# Nanobody swaps against protein-N(pi)-phosphohistidine--D-fructose phosphotransferase

The target, protein-N(pi)-phosphohistidine--D-fructose phosphotransferase (possibly one domain of it): MTTRAGRDEIQPFSSERNLHIVAVTACATGVAHTYMAAEQLEKLAKQYHFAIKIETQGVLGLKNPITDKDIFESELAIIASDITIDNPSRFDGCRILNVCINSLLLKPAEVIAAMRKSLNLPRGNVIDL

The starting nanobody, numbered sequentially: QVQLVESGGGLVQAGGSLRLSCAASGRTDDVFAYGWFRQAPGKERESVAAITVYDGSTHYADSVKGRFTISRDNSKNTVYLQMNSLKPEDTAVYYCAANELFSVKDSDEYDYWGQGTQVTVSS

In silico complex, binder last:
Amino acid sequence: MTTRAGRDEIQPFSSERNLHIVAVTACATGVAHTYMAAEQLEKLAKQYHFAIKIETQGVLGLKNPITDKDIFESELAIIASDITIDNPSRFDGCRILNVCINSLLLKPAEVIAAMRKSLNLPRGNVIDL
Amino acid sequence: QVQLVESGGGLVQAGGSLRLSCAASGRTDDVFAYGWFRQAPGKERESVAAITVYDGSTHYADSVKGRFTISRDNSKNTVYLQMNSLKPEDTAVYYCAANELFSVKDSDEYDYWGQGTQVTVSS
């Protein structure tokens, strides 16, 4: 009998540690673009194993707002926007990655590469993709 | 493509110490975390220690806390496992692994593996 205790007794590290990211998507005229950007970020989070909370800003209003606690617990903020987002000063001092929505949708691998670059720089760095 | 080469294994008496090294080469800029894993004969591979590259944070299995220390030399792309107060139950093949995903998880998610180095602790 293959021992079932081996599977149950093998302990990984006490908990998984995923990188925590916050993001804002915003578009001036298109609800669809804002949601497509959010969906792309969620897809990347699943593919590359990071945790993400995404605020959307669009014609239907602000949804899923990023709080000060969310920012404190995160390592990087992704601003996927074609416009100036609401209250951008809340991200002062964070690692910030600015990307237009079209680039996020068409070139997601470049976003991942920029995330790696940003993480290897100190907090307060800003990368404009 | 990351290549990993372990060294430093050997035979040591219980209570002794050994330092394992893992030299990383290739596309190491993409590595999020390095880990040490071990497998004893007839047992499943288990996590030992991990270190995240961007902030240097370390993670340990409970069975080795306080005895083993993972560290990394940024300038040489080399990861170390300092093993102190060794016990016969630490006898295993030790593997270095590297992960490009943004998580520290058990062995199923590590992308690159070394060939292993044997550690034998005699009583």

None of these binders was made or tested, and all structures and binding effects are predictions.

## CDR1 and the middle of CDR3

The first variant, A33G in the binder's CDR1, scored far below the starting design, which remained the parent. A33 had no stable target contact, yet the model could no longer place the binder reliably. Glycine may have loosened the loop, but the contacts offered no explanation.

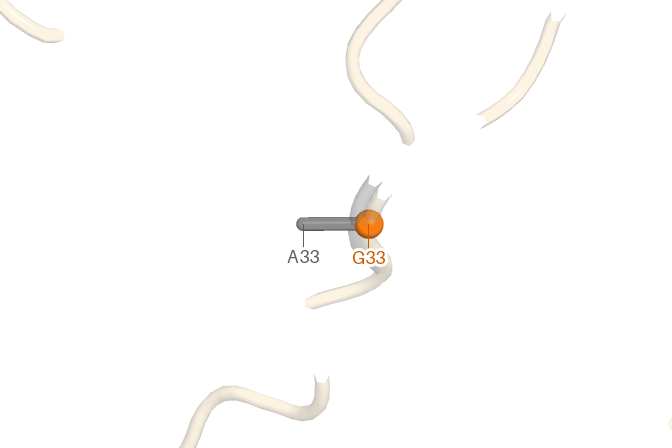
A33G on the parent's pose, old side chain gray and new orange, with no target residue (otherwise blue) near enough to draw. These views use one predicted model apiece and draw its polar contacts as dashes; the text follows the consensus of the predictions, so the two can differ.

V104A+K105F in CDR3 was predicted to bind much worse. V104 had rested against target F13 and shared a backbone hydrogen bond with R17, while K105 had formed a salt bridge with target E16 and a hydrogen bond with H49. No dependable pose emerged, and either the smaller side chain or the lost charge could have been responsible.

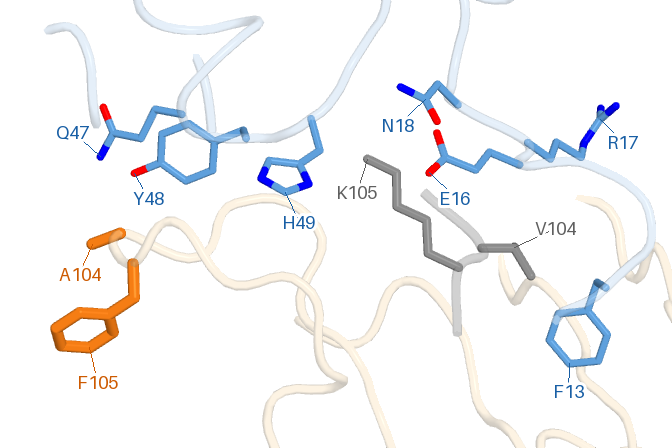
V104A+K105F on the parent's pose, near target F13, E16, R17 and H49.

The predicted effect of L101N+V104L+Y110P was strongly negative. L101 had lain against target Y48 and H49, V104 had met target F13, and Y110 had just grazed it. The binding mode became uncertain. Asparagine gives up hydrophobic surface and proline restricts the backbone, but no single swap could be blamed.

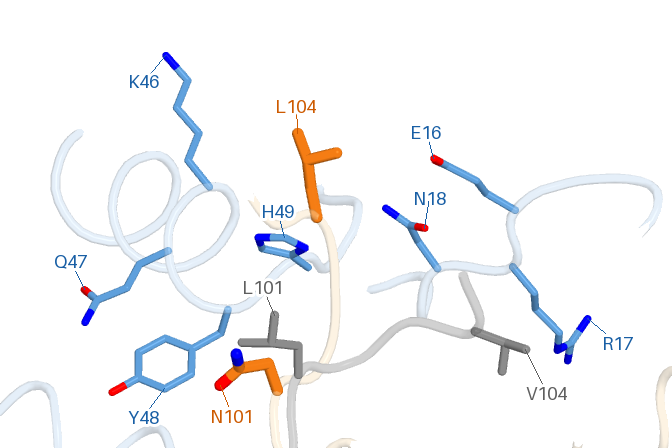
L101N and V104L on the parent's pose, near target R17, Y48 and H49.

V104D alone also scored far below the parent, with no settled pose. It put a carboxylate where valine had touched the ring of target F13, and shielding that charge from water was probably costly.

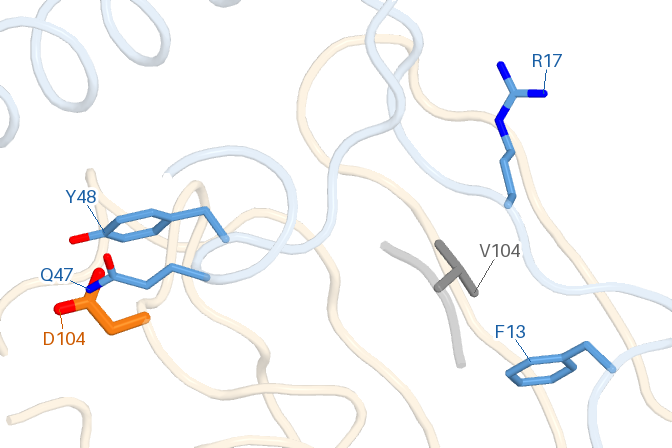
V104D on the parent's pose, near target F13 and R17.

## The aromatic contacts and their neighbors

Y54F+E109D was predicted to bind better and became the parent. In CDR2, F54 kept the tyrosine's contacts with target L19, E75 and L119, and in CDR3 the shorter D109 still hydrogen-bonded to target H49. The binder shifted: K105 reached target F13, S103 left target N18, and V104 lost both its F13 contact and its backbone bond to R17. Dropping a hydroxyl beside two leucines may have helped, though neither swap was tried alone.

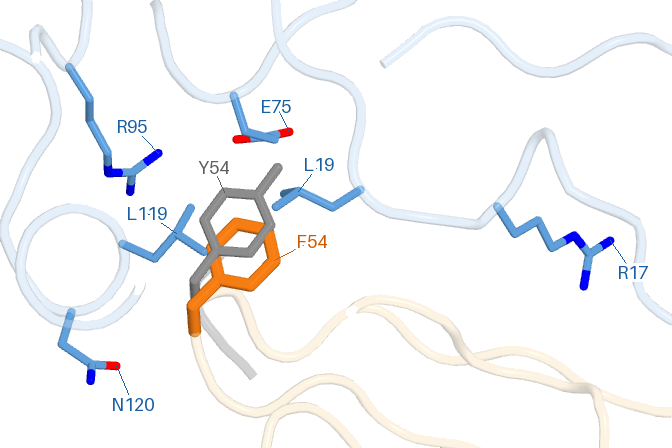
Y54F beside target L19, E75 and L119.

By the model, F32S+K105R was much less likely to bind. F32 had covered target L19, and K105 now leaned on target F13. The variant could not be docked convincingly, perhaps because serine was too small and polar to cover leucine, or because arginine fitted poorly.

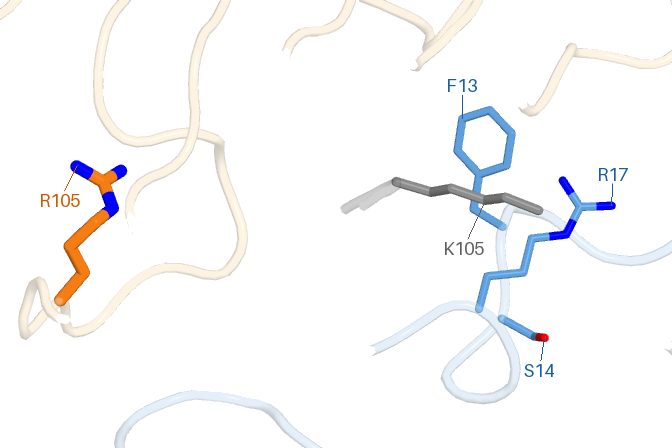
K105R on the parent's pose, near target F13, S14 and R17.

T52V in CDR2 was predicted to diminish binding sharply. It exchanged a hydroxyl for a methyl group and left the pose unresolved. Since T52 had no consistent target contact in this parent, the contacts did not explain the drop.

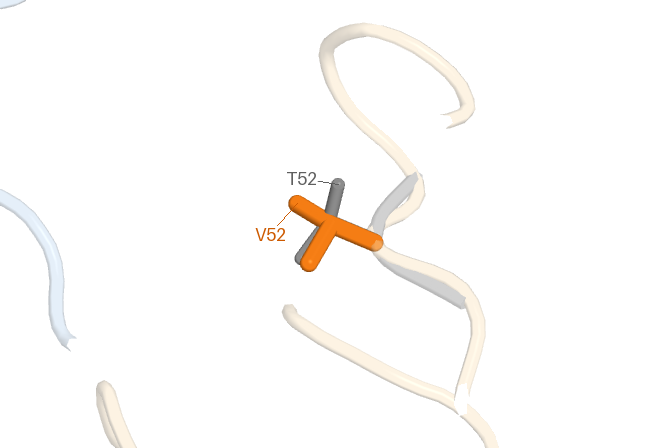
T52V on the parent's pose, with no target residue in drawing range.

F102Y scored far below the parent. F102 had nestled among target L19, Y48, F50, I112, M115, R116 and L119, with backbone hydrogen bonds to L19 and Y48. One added hydroxyl left no reliable pose, suggesting that this largely hydrophobic pocket lacked either room or a hydrogen-bond partner for it.

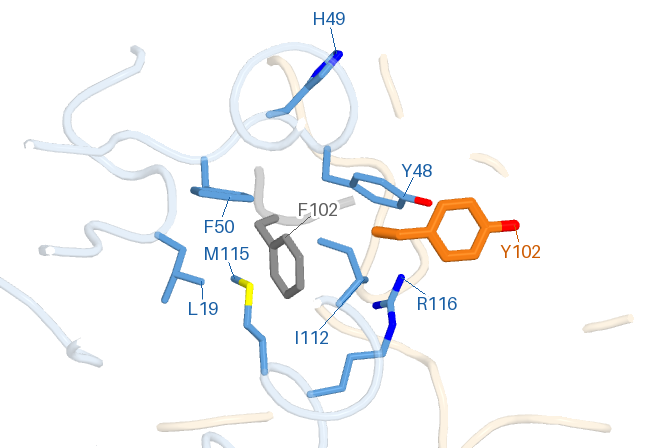
F102Y on the parent's pose, among target L19, Y48, F50, I112 and M115.

For H59Q+F102V+K105P, the predicted effect was again strongly negative, and the binder found no clear placement. H59 had only brushed target F13, while K105 had sat against it. Valine probably underfilled the pocket that held F102, although proline could also have distorted CDR3.

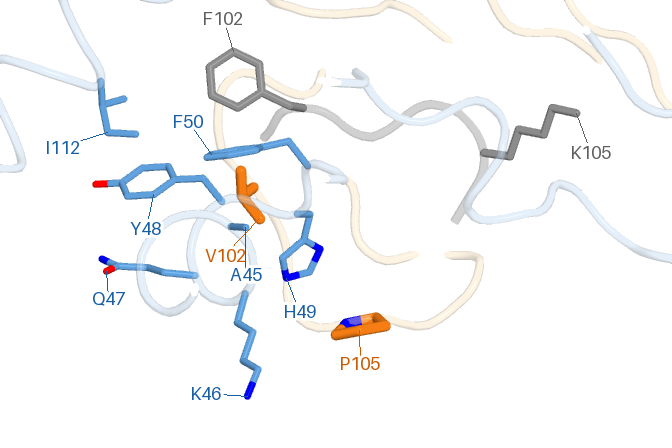
F102V and K105P on the parent's pose, near target Y48, F50 and I112.

## CDR2 and the flanks of CDR3

S107E was predicted to boost binding and was carried forward. Neither residue at this CDR3 position held a target contact, but the pose moved. Binder D30 gained a salt bridge to target R116, T52 met target S15, and F54 reached target F13, which binder S47 and K105 left. Any benefit of the added charge was presumably indirect.

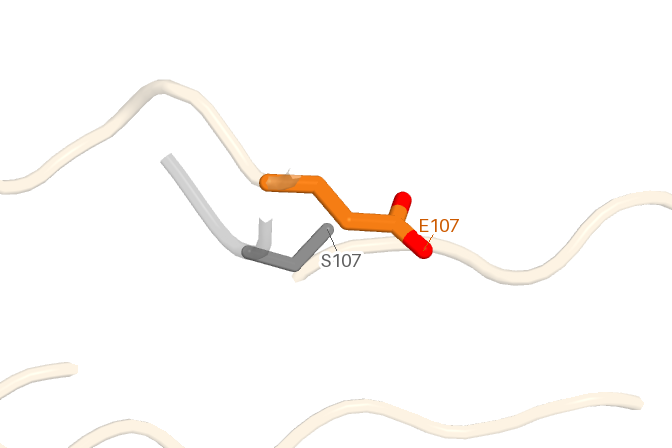
S107E, with no target residue close enough to draw.

Tried on this new parent, T52V was predicted to bind much worse. T52 had touched target F13 and S15, whereas valine held neither. As the binder moved, F54 lost target F13, and binder T58 and H59 lost their backbone hydrogen bonds to S15. The threonine may have helped position CDR2 in this setting.

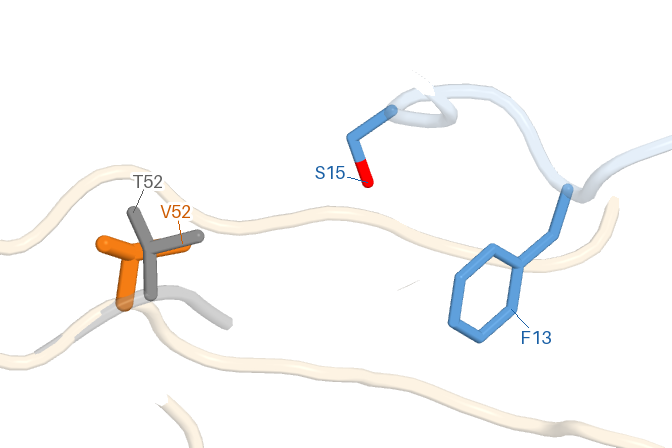
T52V beside target F13 and S15.

D29E+T52V likewise scored far below the parent. D29 had had no steady partner, and the longer E29 only skimmed target N120. The pose shifted and the same CDR2 contacts with target F13 and S15 disappeared, so the CDR1 swap offered no evident rescue.

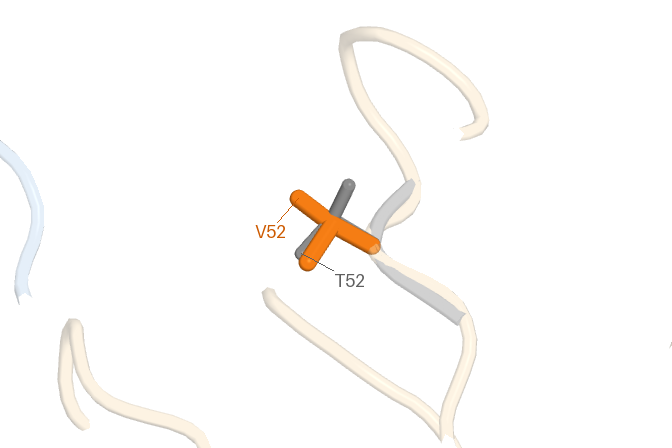
T52V with the parent laid onto the new pose, and no target residue in range.

G56S+D109F made binding much less likely, by the model, and gave no trustworthy pose. G56 had scarcely reached target M1, while D109 had both touched and hydrogen-bonded to target H49. A phenylalanine side chain cannot make that bond, and replacing glycine may also have strained the CDR2 turn.

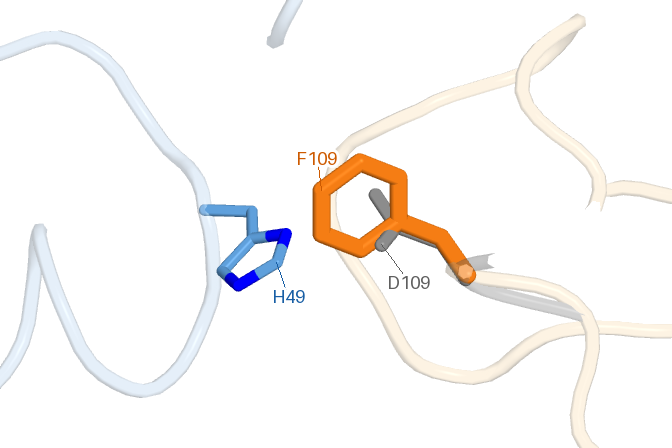
D109F on the parent's pose, beside target H49.

D55N+S57T had a large negative predicted effect. D55 had sat near the like-charged target E75, which neutral N55 merely grazed. However, T57 lost the serine's contact with target S15, and in the shifted pose so did T52. Binder T58 lost its backbone bond to S15, and F54 left target F13. These losses may have outweighed any relief from repulsion.

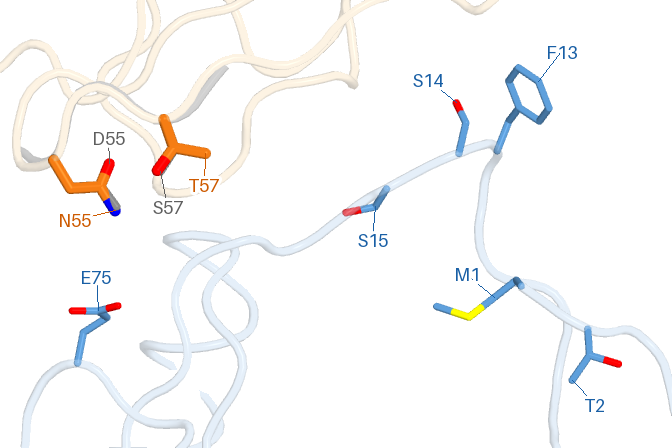
D55N+S57T near target F13, S15 and E75.

A33G+T52V+N99T scored above the parent and replaced it. Positions 33 and 99 had no stable target contact before or after, and V52 kept target F13 but not S15. Binder H59 gained contact with target R17, S103 returned to target N18, and V104 recovered its backbone bond to R17. Backbone bonds from binder D30 to R116, and from T58 and H59 to S15, were lost.

A33G and T52V had each scored far below their parents alone, so their effects evidently depended on context. The three swaps may have repacked the loops together, but N99T was never isolated and could not be given the credit.

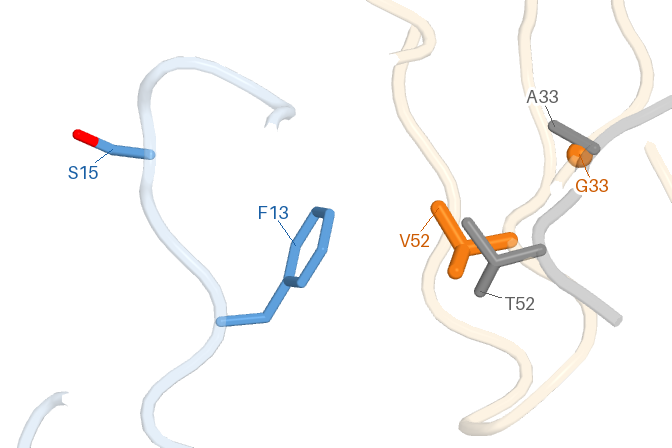
T52V and A33G, with target F13 and S15.

L101F was predicted to bind worse and was not kept. Phenylalanine touched target Y48 and H49 just as leucine had, and binder K105 gained contact with target R17. The contacts did not account for the decline, though the larger, flat ring may have fitted less comfortably.

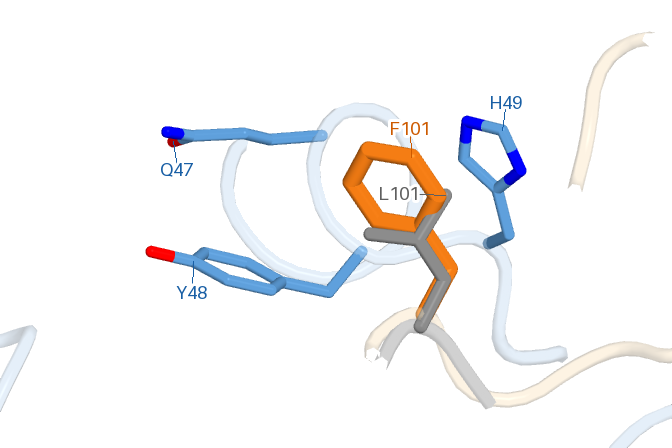
L101F beside target Q47, Y48 and H49.

## The whole interface

The best design carried A33G+T52V+Y54F+N99T+S107E+E109D and scored far above the start, with a confidently predicted interface.

Its sequence: QVQLVESGGGLVQAGGSLRLSCAASGRTDDVFGYGWFRQAPGKERESVAAIVVFDGSTHYADSVKGRFTISRDNSKNTVYLQMNSLKPEDTAVYYCAATELFSVKDEDDYDYWGQGTQVTVSS

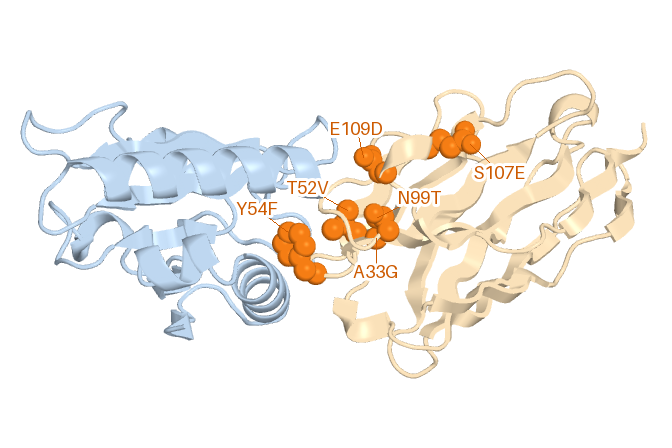
The final complex, with the target pale blue, the binder pale orange and side chains changed from the start as orange spheres.

The predictions favored a binder anchored by F102 in the hydrophobic pocket around target L19, Y48, F50, I112 and M115. Nearby, the CDR3 backbone bonded to target R17, L19, Y48 and R116. Leucine was preferred to phenylalanine at binder position 101, valine was retained at 104, and an acidic residue at 109 hydrogen-bonded to target H49.

A second patch in the favored design placed the binder's aromatic F32 and F54 against target F13 and L19, with V52 and H59 also covering F13. Binder positions 33, 99 and 107 changed without holding target contacts, so residues behind the interface deserve attention too, with G33, V52 and T99 best treated as a set.

The predictions argued against a hydroxyl on the ring at 102, aspartate at 104, and A33G or T52V alone. Less conclusively, they disfavored combinations that put proline into CDR3, removed the ring at 32 or the acid at 109, or altered the turn at 55 to 57.